An exposed isoleucine, sitting on a strand between an arginine and a lysine, marks this site on the FAD-binding FR-type domain of the ferredoxin–NAD(P)+ reductase component of Pseudomonas putida naphthalene 1,2-dioxygenase. The binder is an antibody Fv, followed here through a ranked series of variants. Every structure and every effect on binding comes from a predictive model's assessment of the interface, and none is measured.

Target sequence: ARIIKGTVVAVESPTHDIRRLRVRLSKPFEFSPGQYATLQFSPEHARPYSMAGLPDDQEMEFHIRKVPGGRVTEYVFEHVREGTSIKLSGPLGTAYLR

Starting design: VH: QVQLVQSGAEVKKPGASVKVSCKGSGYTFTRNAMHWVRQAPGQRLEWIGEIYTYNGFAKYNQKFKGRVTLTVDISASTAYMELSSLRSEDTAVYYCARTSDQDTLDIWGQGTLVTVSS VL: DVVMTQSPLSLPVTPGEPASISCRSSQSLLSFDGYTFLNWYLQKPGQSPQLLIYGGSNRDSGVPDRFSGSGSGTDFTLKISRVEAEDVGVYYCMQNLFEPDTFGQGTKVEIK

In silico complex, binder last:
């Protein structure tokens, strides 16, 4: 697994309990559809999320659903905004072509 | 061979601006972010900011807010740091350094001395 | 900002003897997946810094095995098992977990 820096460049809220984050990566990042990355929003707030978008895109999209009592997702809703630095670790998981 | 070569020393007056260049060679310039770090005489290293070379997105240490601009010219494999409204405390050696796959600064330029004197 | 504190700041050594440099961070540098965002650099006289150790304990390519890094969370150590004349310079620890990246004060190692 590789560790790379990303910066949140857009935050959208399609619903009251979903954030869509677009993250610009500090370097190109290869992945296969179906893989995930662990996103660290702070040293104490990290969770795995499926990667959206095409492999080798400069920006990655993540959909974060707020979980009642969920430490990480509550932190994301309260503190993550355009300009927030995050760390990504991955790619992880097995990709299945279809 | 991977290397970063910076522009030469500069002497400036307070209030002026300086633009330091950093040319990368021996690697694909757009694969690695570029950082800028300075070292005033007898002082520790101080991070100025970084630029994602493949898309030009830059981030800055808040200490330099409004005074520093990082840019790249991909066709020339060159990164630039411009620091404006210079003060005597900006006298330092300014380094560029690229990132590794582990987000560390694995290759550094030779440094550019900027002297600000009244 | 995360404060990085090194000790000692000056370390005279006899060639062939070991050296040990301590670095302490004001916040834990351990990430969720076990990676430690602590790096060590050497700045030899008249030169730019060069990477020695990344991730707390991993030697960069070409770095002799007499250099080793260890530590946990907030307390880190760089060891040189047998100091050679070419090891003279200022050693810096650096964290790259929190923005801005921050460096320690430096430890000047010199031959006595």
């Amino acid at each position: 697994a590789r560790i790379i820096k990303g910066t949140v460049v857009a935050v959208e809220s399609p619903t009251h309990d979903i954030r869509r984050l677009r993250v610009r990566l500090s370097k190109p990042f290869e992945f296969s559809p179906g893989q995930y990355a662990t996103l660290q929003f702070s040293p104490e707030h990290a969770r795995p999320y499926s990667m959206a978008g095409l492999p080798d895109d400069q920006e990655m999209e993540f959909h974060i659903r707020k979980v009642p009592g969920g430490r990480v997702t509550e932190y994301v809703f309260e503190h993550v905004r355009e300009g927030t630095s995050i760390k990504l670790s991955g790619p992880l998981g097995t990709a299945y072509l279809r | 061979q991977v290397q970063l070569v910076q522009s030469g020393a500069e002497v400036k007056k307070p209030g002026a601006s300086v633009k330091v260049s950093c040319k990368g060679s021996g690697y694909t310039f757009t694969r690695n972010a570029m950082h800028w770090v300075r070292q005033a005489p007898g002082q520790r290293l101080e991070w100025i900011g970084e630029i994602y070379t493949y898309n030009g997105f830059a981030k800055y240490n808040q200490k330099f807010k409004g005074r520093v601009t990082l840019t790249v010219d991909i066709s020339a494999s060159t990164a630039y740091m411009e620091l404006s409204s210079l003060r005597s405390e900006d006298t330092a050696v300014y380094y560029c350094a690229r990132t590794s796959d582990q987000d560390t600064l694995d290759i550094w330029g030779q440094g550019t001395l900027v002297t600000v004197s009244s | 900002d995360v404060v990085m504190t090194q000790s000692p700041l000056s370390l005279p050594v006899t060639p062939g003897e070991p050296a040990s440099i301590s670095c302490r961070s004001s916040q834990s540098l351990l990430s969720f997946d076990g990676y430690t965002f602590l790096n060590w650099y050497l700045q030899k006289p008249g030169q730019s810094p060069q990477l020695l150790i990344y991730g707390g304990s991993n030697r960069d390519s070409g770095v002799p095995d007499r250099f080793s890094g260890s530590g946990s969370g907030t307390d880190f150590t760089l060891k040189i098992s047998r100091v050679e004349a070419e090891d003279v310079g200022v050693y810096y620890c650096m964290q790259n977990l929190f923005e801005p990246d921050t460096f320690g004060q430096g430890t000047k190692v010199e031959i006595k």

Heavy-chain residues carry the prefix H:, light-chain residues L:, and target residues none; numbering is sequential along each chain. The isoleucine is I3, flanked by R2 and K5. Each design is built on the baseline, the best design so far, and compared with it.

Q: What happens when the starting design takes H:Y54D in CDR-H2 and L:F37R in CDR-L1?

A: The result is a large predicted loss, so the baseline stays. H:Y54 lies against L25 through P28 and Q58, hydrogen bonding to the backbone of L25 and Q58, while L:F37 covers I3 and K87. With both rings replaced by charges, the antibody cannot be reliably placed. Lost packing is a likely cause, though neither change is tested alone.

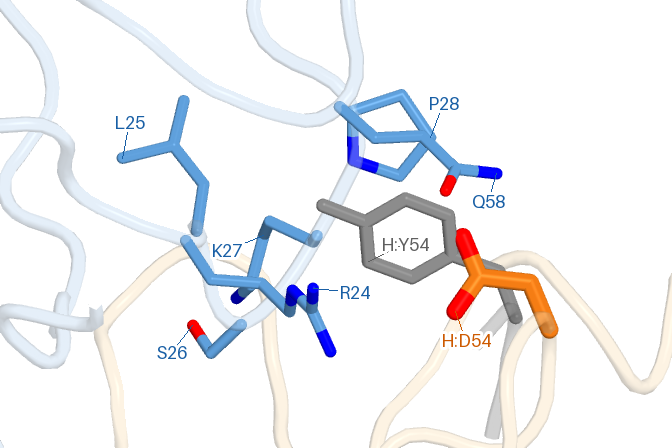
H:Y54D laid onto the earlier pose near L25, K27, P28 and Q58, with the old side chain gray, the new one orange and target residues blue. Dashes in these pictures mark polar contacts in a single prediction; the description keeps to bonds found in a majority of the models.

Q: How does L:F32M, in CDR-L1, compare?

A: It is predicted to be neutral and is not kept. The phenylalanine rests on T38, Q40, A46 and S89, whereas methionine reaches E44, H45 and A46. One patch of packing seems to substitute for another.

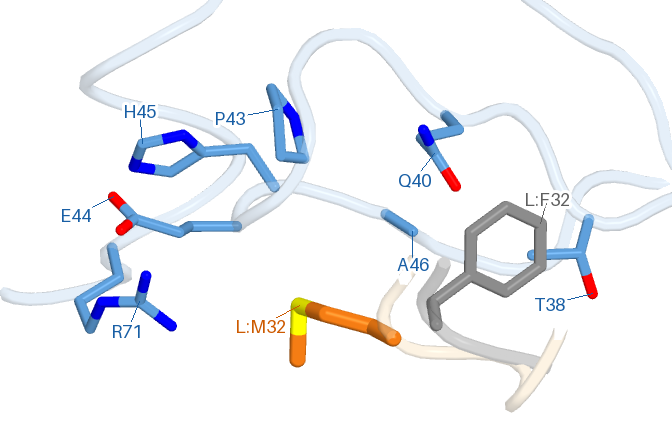
L:F32M beside T38, Q40, E44, H45 and A46.

Q: What about two histidines, H:N32H in CDR-H1 and L:D33H in CDR-L1?

A: The pair is expected to help, and both changes enter the baseline. Position H:32 has no lasting contact before or after, and L:33 gives up its hydrogen bond to S89. Elsewhere, H:R31 gains a salt bridge to E30. The benefit may be indirect, since the histidines' own contacts do not explain it.

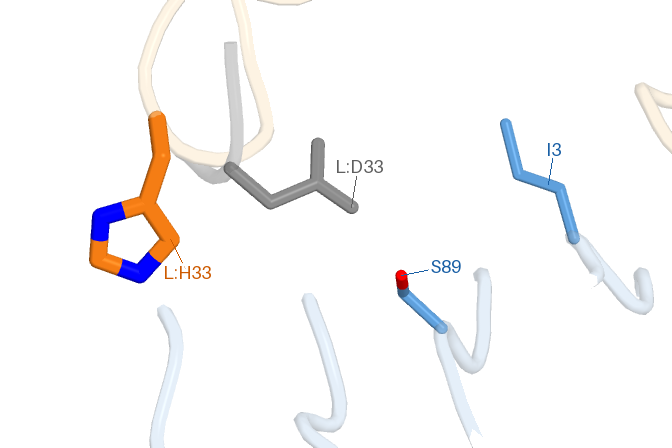
L:D33H with I3 and S89.

Q: What follows from H:E50D and H:Y54R, both in CDR-H2?

A: They are predicted to be strongly deleterious and are dropped. In the baseline, H:E50 lies along K5 and forms a salt bridge with it, while H:Y54 contacts K27, P28 and Q58 and bonds to the D57 backbone. The variant has no dependable binding pose. Aspartate may be too short for K5, or arginine may be unwelcome beside K27.

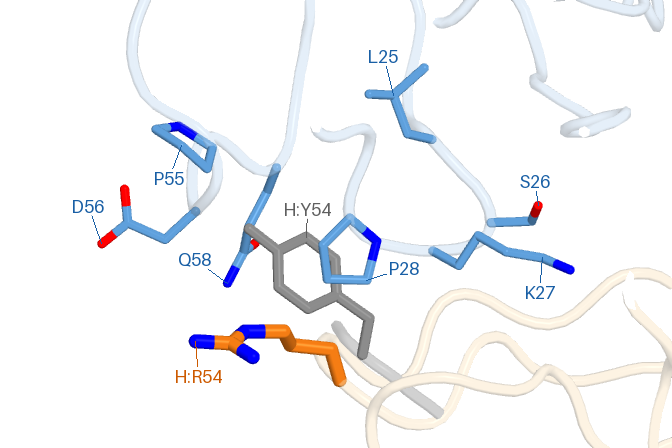
H:Y54R laid onto the earlier pose near K27, P28 and Q58.

Q: How does the design fare with H:Y52N in CDR-H2 and L:F32E in CDR-L1?

A: It suffers a large predicted loss, leaving the baseline in place. H:Y52 hydrogen bonds to T7 and leans on R24, L25 and S26; L:F32 by now only grazes Q40. The model cannot settle the variant on the target. Both changes trade a ring for a polar group, and their shares cannot be separated.

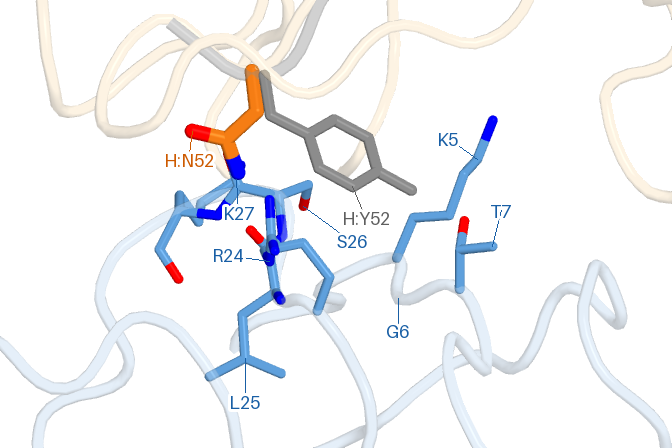
H:Y52N laid onto the earlier pose near T7, R24, L25 and S26.

Q: What do H:R31D in CDR-H1 and L:Y35R in CDR-L1 do?

A: They are expected to hurt, and neither is kept. H:R31 sits near the like-charged R2 but pairs with E30, whereas aspartate merely brushes K27 and P28. Arginine at L:35 keeps little of the tyrosine's contact with I3, and H:E50 loses its packing against K5. New contacts, including a salt bridge from H:D101 to K27, apparently do not compensate.

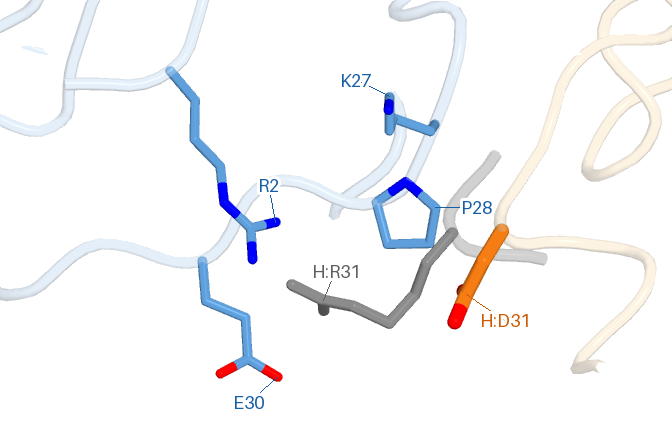
H:R31D among R2, K27, P28 and E30.

Q: And H:T30N in CDR-H1 together with L:E99R in CDR-L3?

A: A large loss is predicted, so the baseline holds. H:T30 only skims P28, but L:E99 forms a salt bridge with K5 and a hydrogen bond with S85. No trustworthy pose emerges for the variant. A positive charge facing K5 is the likelier cause, although it is not isolated.

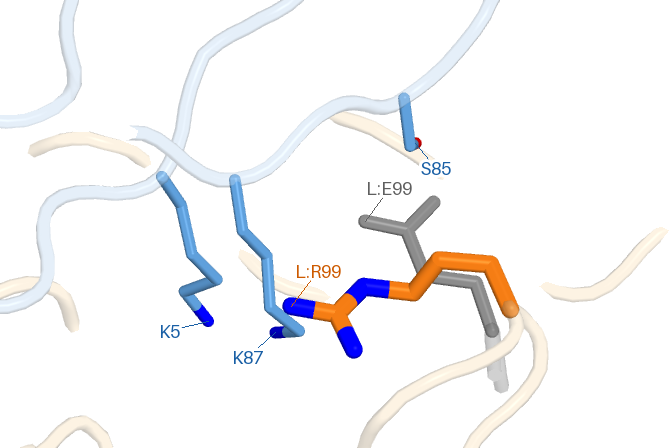
L:E99R with K5, S85 and K87.

Q: What does H:R31N do alone in CDR-H1?

A: Predicted binding is about unchanged, and arginine stays. Asparagine makes only glancing contact with K27 and P28. It removes both the repulsion from R2 and the salt bridge to E30, which may roughly cancel.

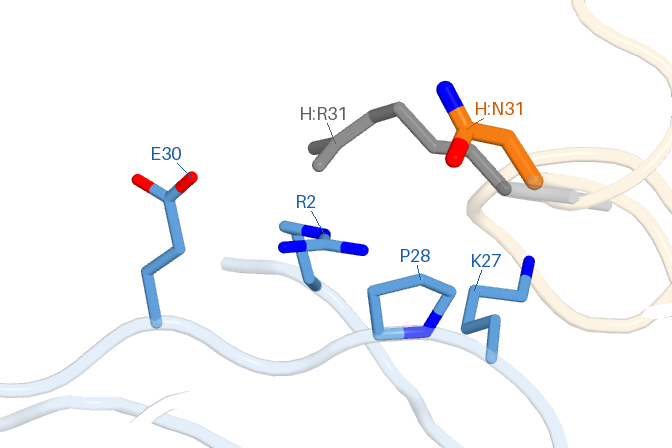
H:R31N near R2, K27, P28 and E30.

Q: What comes of H:D103F in CDR-H3?

A: This change is predicted to be deleterious and is set aside. Aspartate pairs with K87, while phenylalanine lies against I3, I4 and K5. Some contacts appear elsewhere, but the links from H:R31 to E30, H:K59 to S85 and H:S100 to K27 disappear. The added packing seems a poor exchange for these polar interactions.

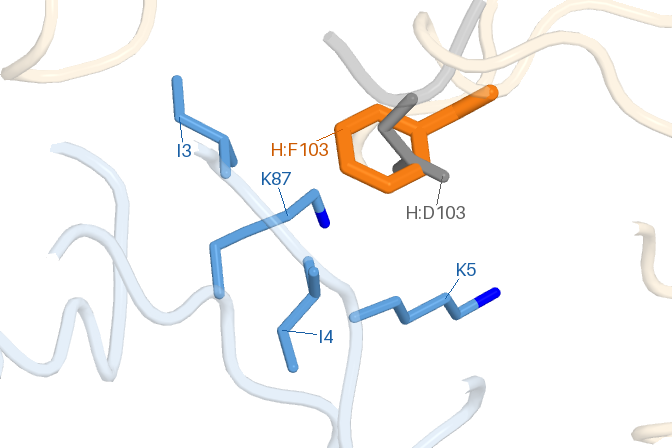
H:D103F with I3, I4, K5 and K87.

Q: How do H:E50R in CDR-H2 and L:N96D in CDR-L3 turn out?

A: They are expected to hurt badly and are discarded. H:E50 pairs with K5, and L:N96 hydrogen bonds through its backbone to K87; the variant finds no convincing placement. Repulsion between the arginine and K5 is plausible, but the light-chain change may contribute.

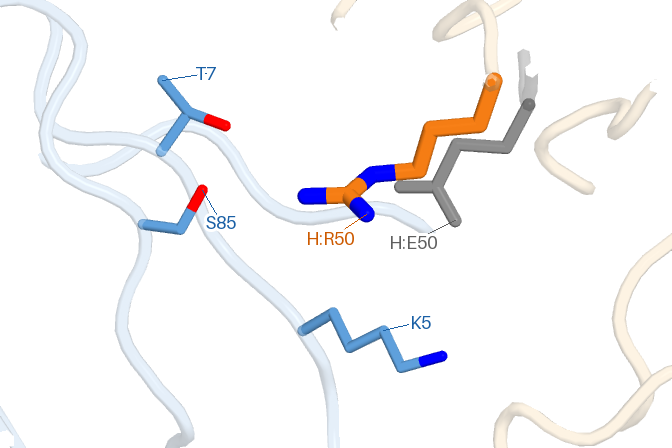
H:E50R beside K5, T7 and S85.

Q: What is the effect of H:Y52E by itself in CDR-H2?

A: It brings a large predicted loss, and tyrosine stays. The ring's contacts with R24 through S26 and its bond to T7 give way to a complex too uncertain to interpret. Despite the basic residues nearby, a carboxylate may be costly to bury here.

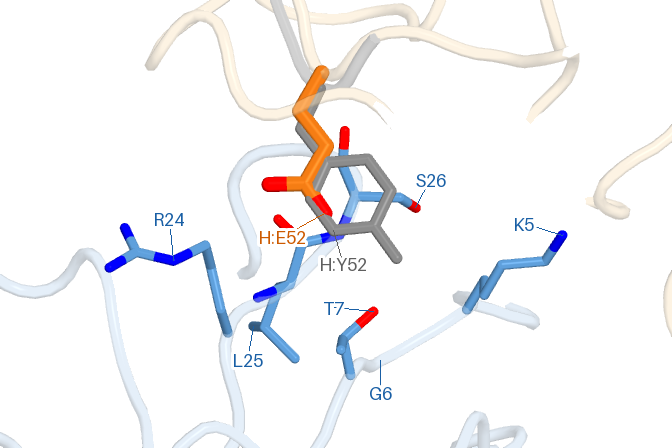
H:Y52E near K5, T7, R24, L25 and S26.

Q: Where does L:S31G, in CDR-L1, lead?

A: It gives a predicted gain and joins the baseline. Serine's hydrogen bond to Q40 is lost, with glycine scarcely reaching that residue. However, the neighboring L:F32 now packs against I3 and T38, and L:E99 against K5. Glycine may let the loop seat its phenylalanine more snugly.

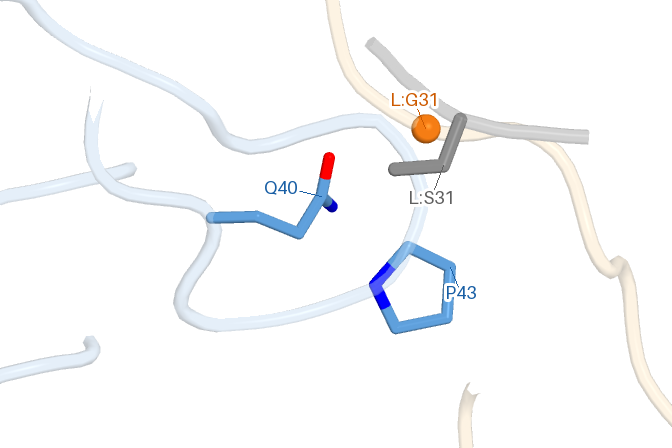
L:S31G with Q40 and P43.

Q: What if CDR-H2 carries H:Y52F?

A: The prediction is neutral, so the baseline is retained. Phenylalanine preserves the packing on R24, L25 and S26 but cannot bond to T7. Elsewhere, H:Y54 gains a bond to the L25 backbone, while H:K59 and L:E99 lose some packing. The hydroxyl appears dispensable.

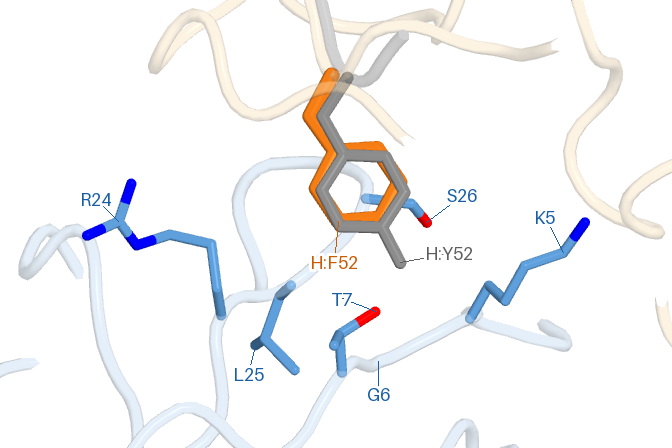
H:Y52F beside T7, R24, L25 and S26.

Q: How about H:Y52G in CDR-H2 with H:S100N in CDR-H3?

A: Together they are predicted to be beneficial, and both are carried forward. Glycine retains only a faint contact with S26, and asparagine keeps the backbone hydrogen bond that serine makes to K27. H:A33 now meets S26, H:Y54 bonds to the L25 backbone and L:H33 to S89, though H:N55 and L:E99 lose packing. Glycine may let its neighbors close in without burying a polar side chain, as asparagine or glutamate at H:52 would. Neither change can be credited alone.

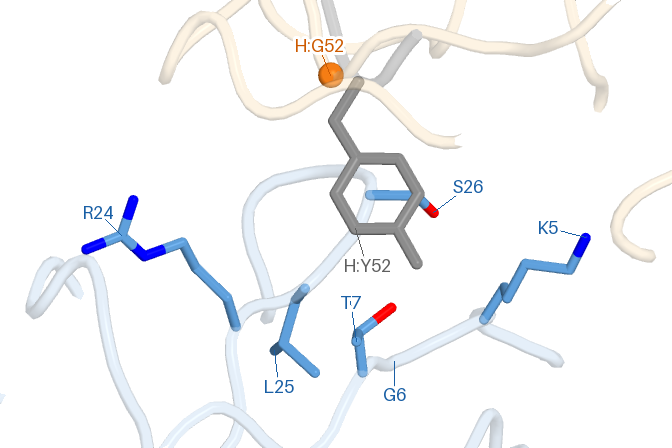
H:Y52G with T7, R24, L25 and S26.

Q: What results from H:Q102V in CDR-H3 and L:F37I in CDR-L1?

A: The outcome is a predicted loss, and the baseline stands. Valine trades glutamine's hydrogen bond to the A1 backbone for contact with I3. Isoleucine at L:37 loses the ring's hold on I3 and K87. Backbone hydrogen bonds form elsewhere, but H:D101 and L:F32 lose contacts. The shorter, branched side chains may lack the necessary reach.

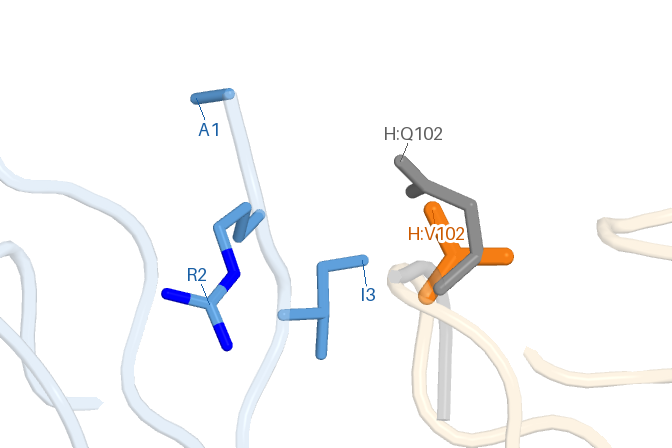
H:Q102V near A1, R2 and I3.

The best design overall carries H:N32H, H:Y52G, H:S100N, L:S31G and L:D33H. It shows a large predicted gain over the start, with a confidently modelled interface.

Its sequence: VH: QVQLVQSGAEVKKPGASVKVSCKGSGYTFTRHAMHWVRQAPGQRLEWIGEIGTYNGFAKYNQKFKGRVTLTVDISASTAYMELSSLRSEDTAVYYCARTNDQDTLDIWGQGTLVTVSS VL: DVVMTQSPLSLPVTPGEPASISCRSSQSLLGFHGYTFLNWYLQKPGQSPQLLIYGGSNRDSGVPDRFSGSGSGTDFTLKISRVEAEDVGVYYCMQNLFEPDTFGQGTKVEIK

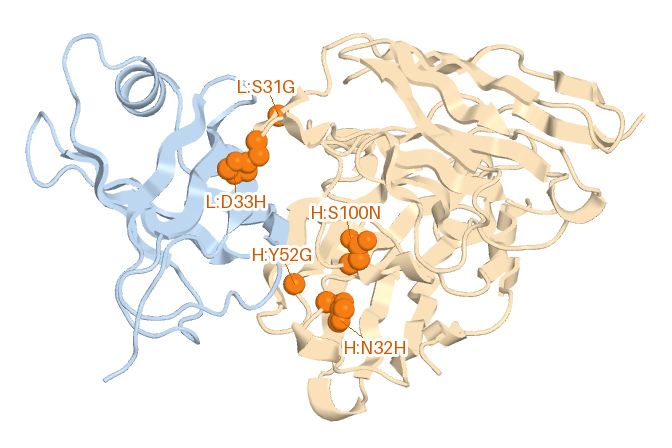
The whole final complex, with the target pale blue, the binder pale orange and side chains that differ from the start as orange spheres.

The predictions favor a binder that meets this target's basic residues with acids: H:E50 and L:E99 at K5, H:D101 at R2, and H:D103 at K87. They also favor aromatic packing, with L:F32, L:Y35 and L:F37 around I3, H:Y54 along S26 to P28, and H:F57 over T7, V9 and R24. Several of these preferences rest on paired changes, and those for H:D101 and H:F57 on modelled contacts alone.

Glycine suits L:31, while L:32 tolerates methionine in the starting design and H:31 tolerates asparagine. H:52 accepts an aromatic ring or, alongside H:S100N, glycine. The predictions argue against glutamate at H:52, positive charges facing K5, charges in place of the contacting rings, and giving up the K87 salt bridge for hydrophobic bulk.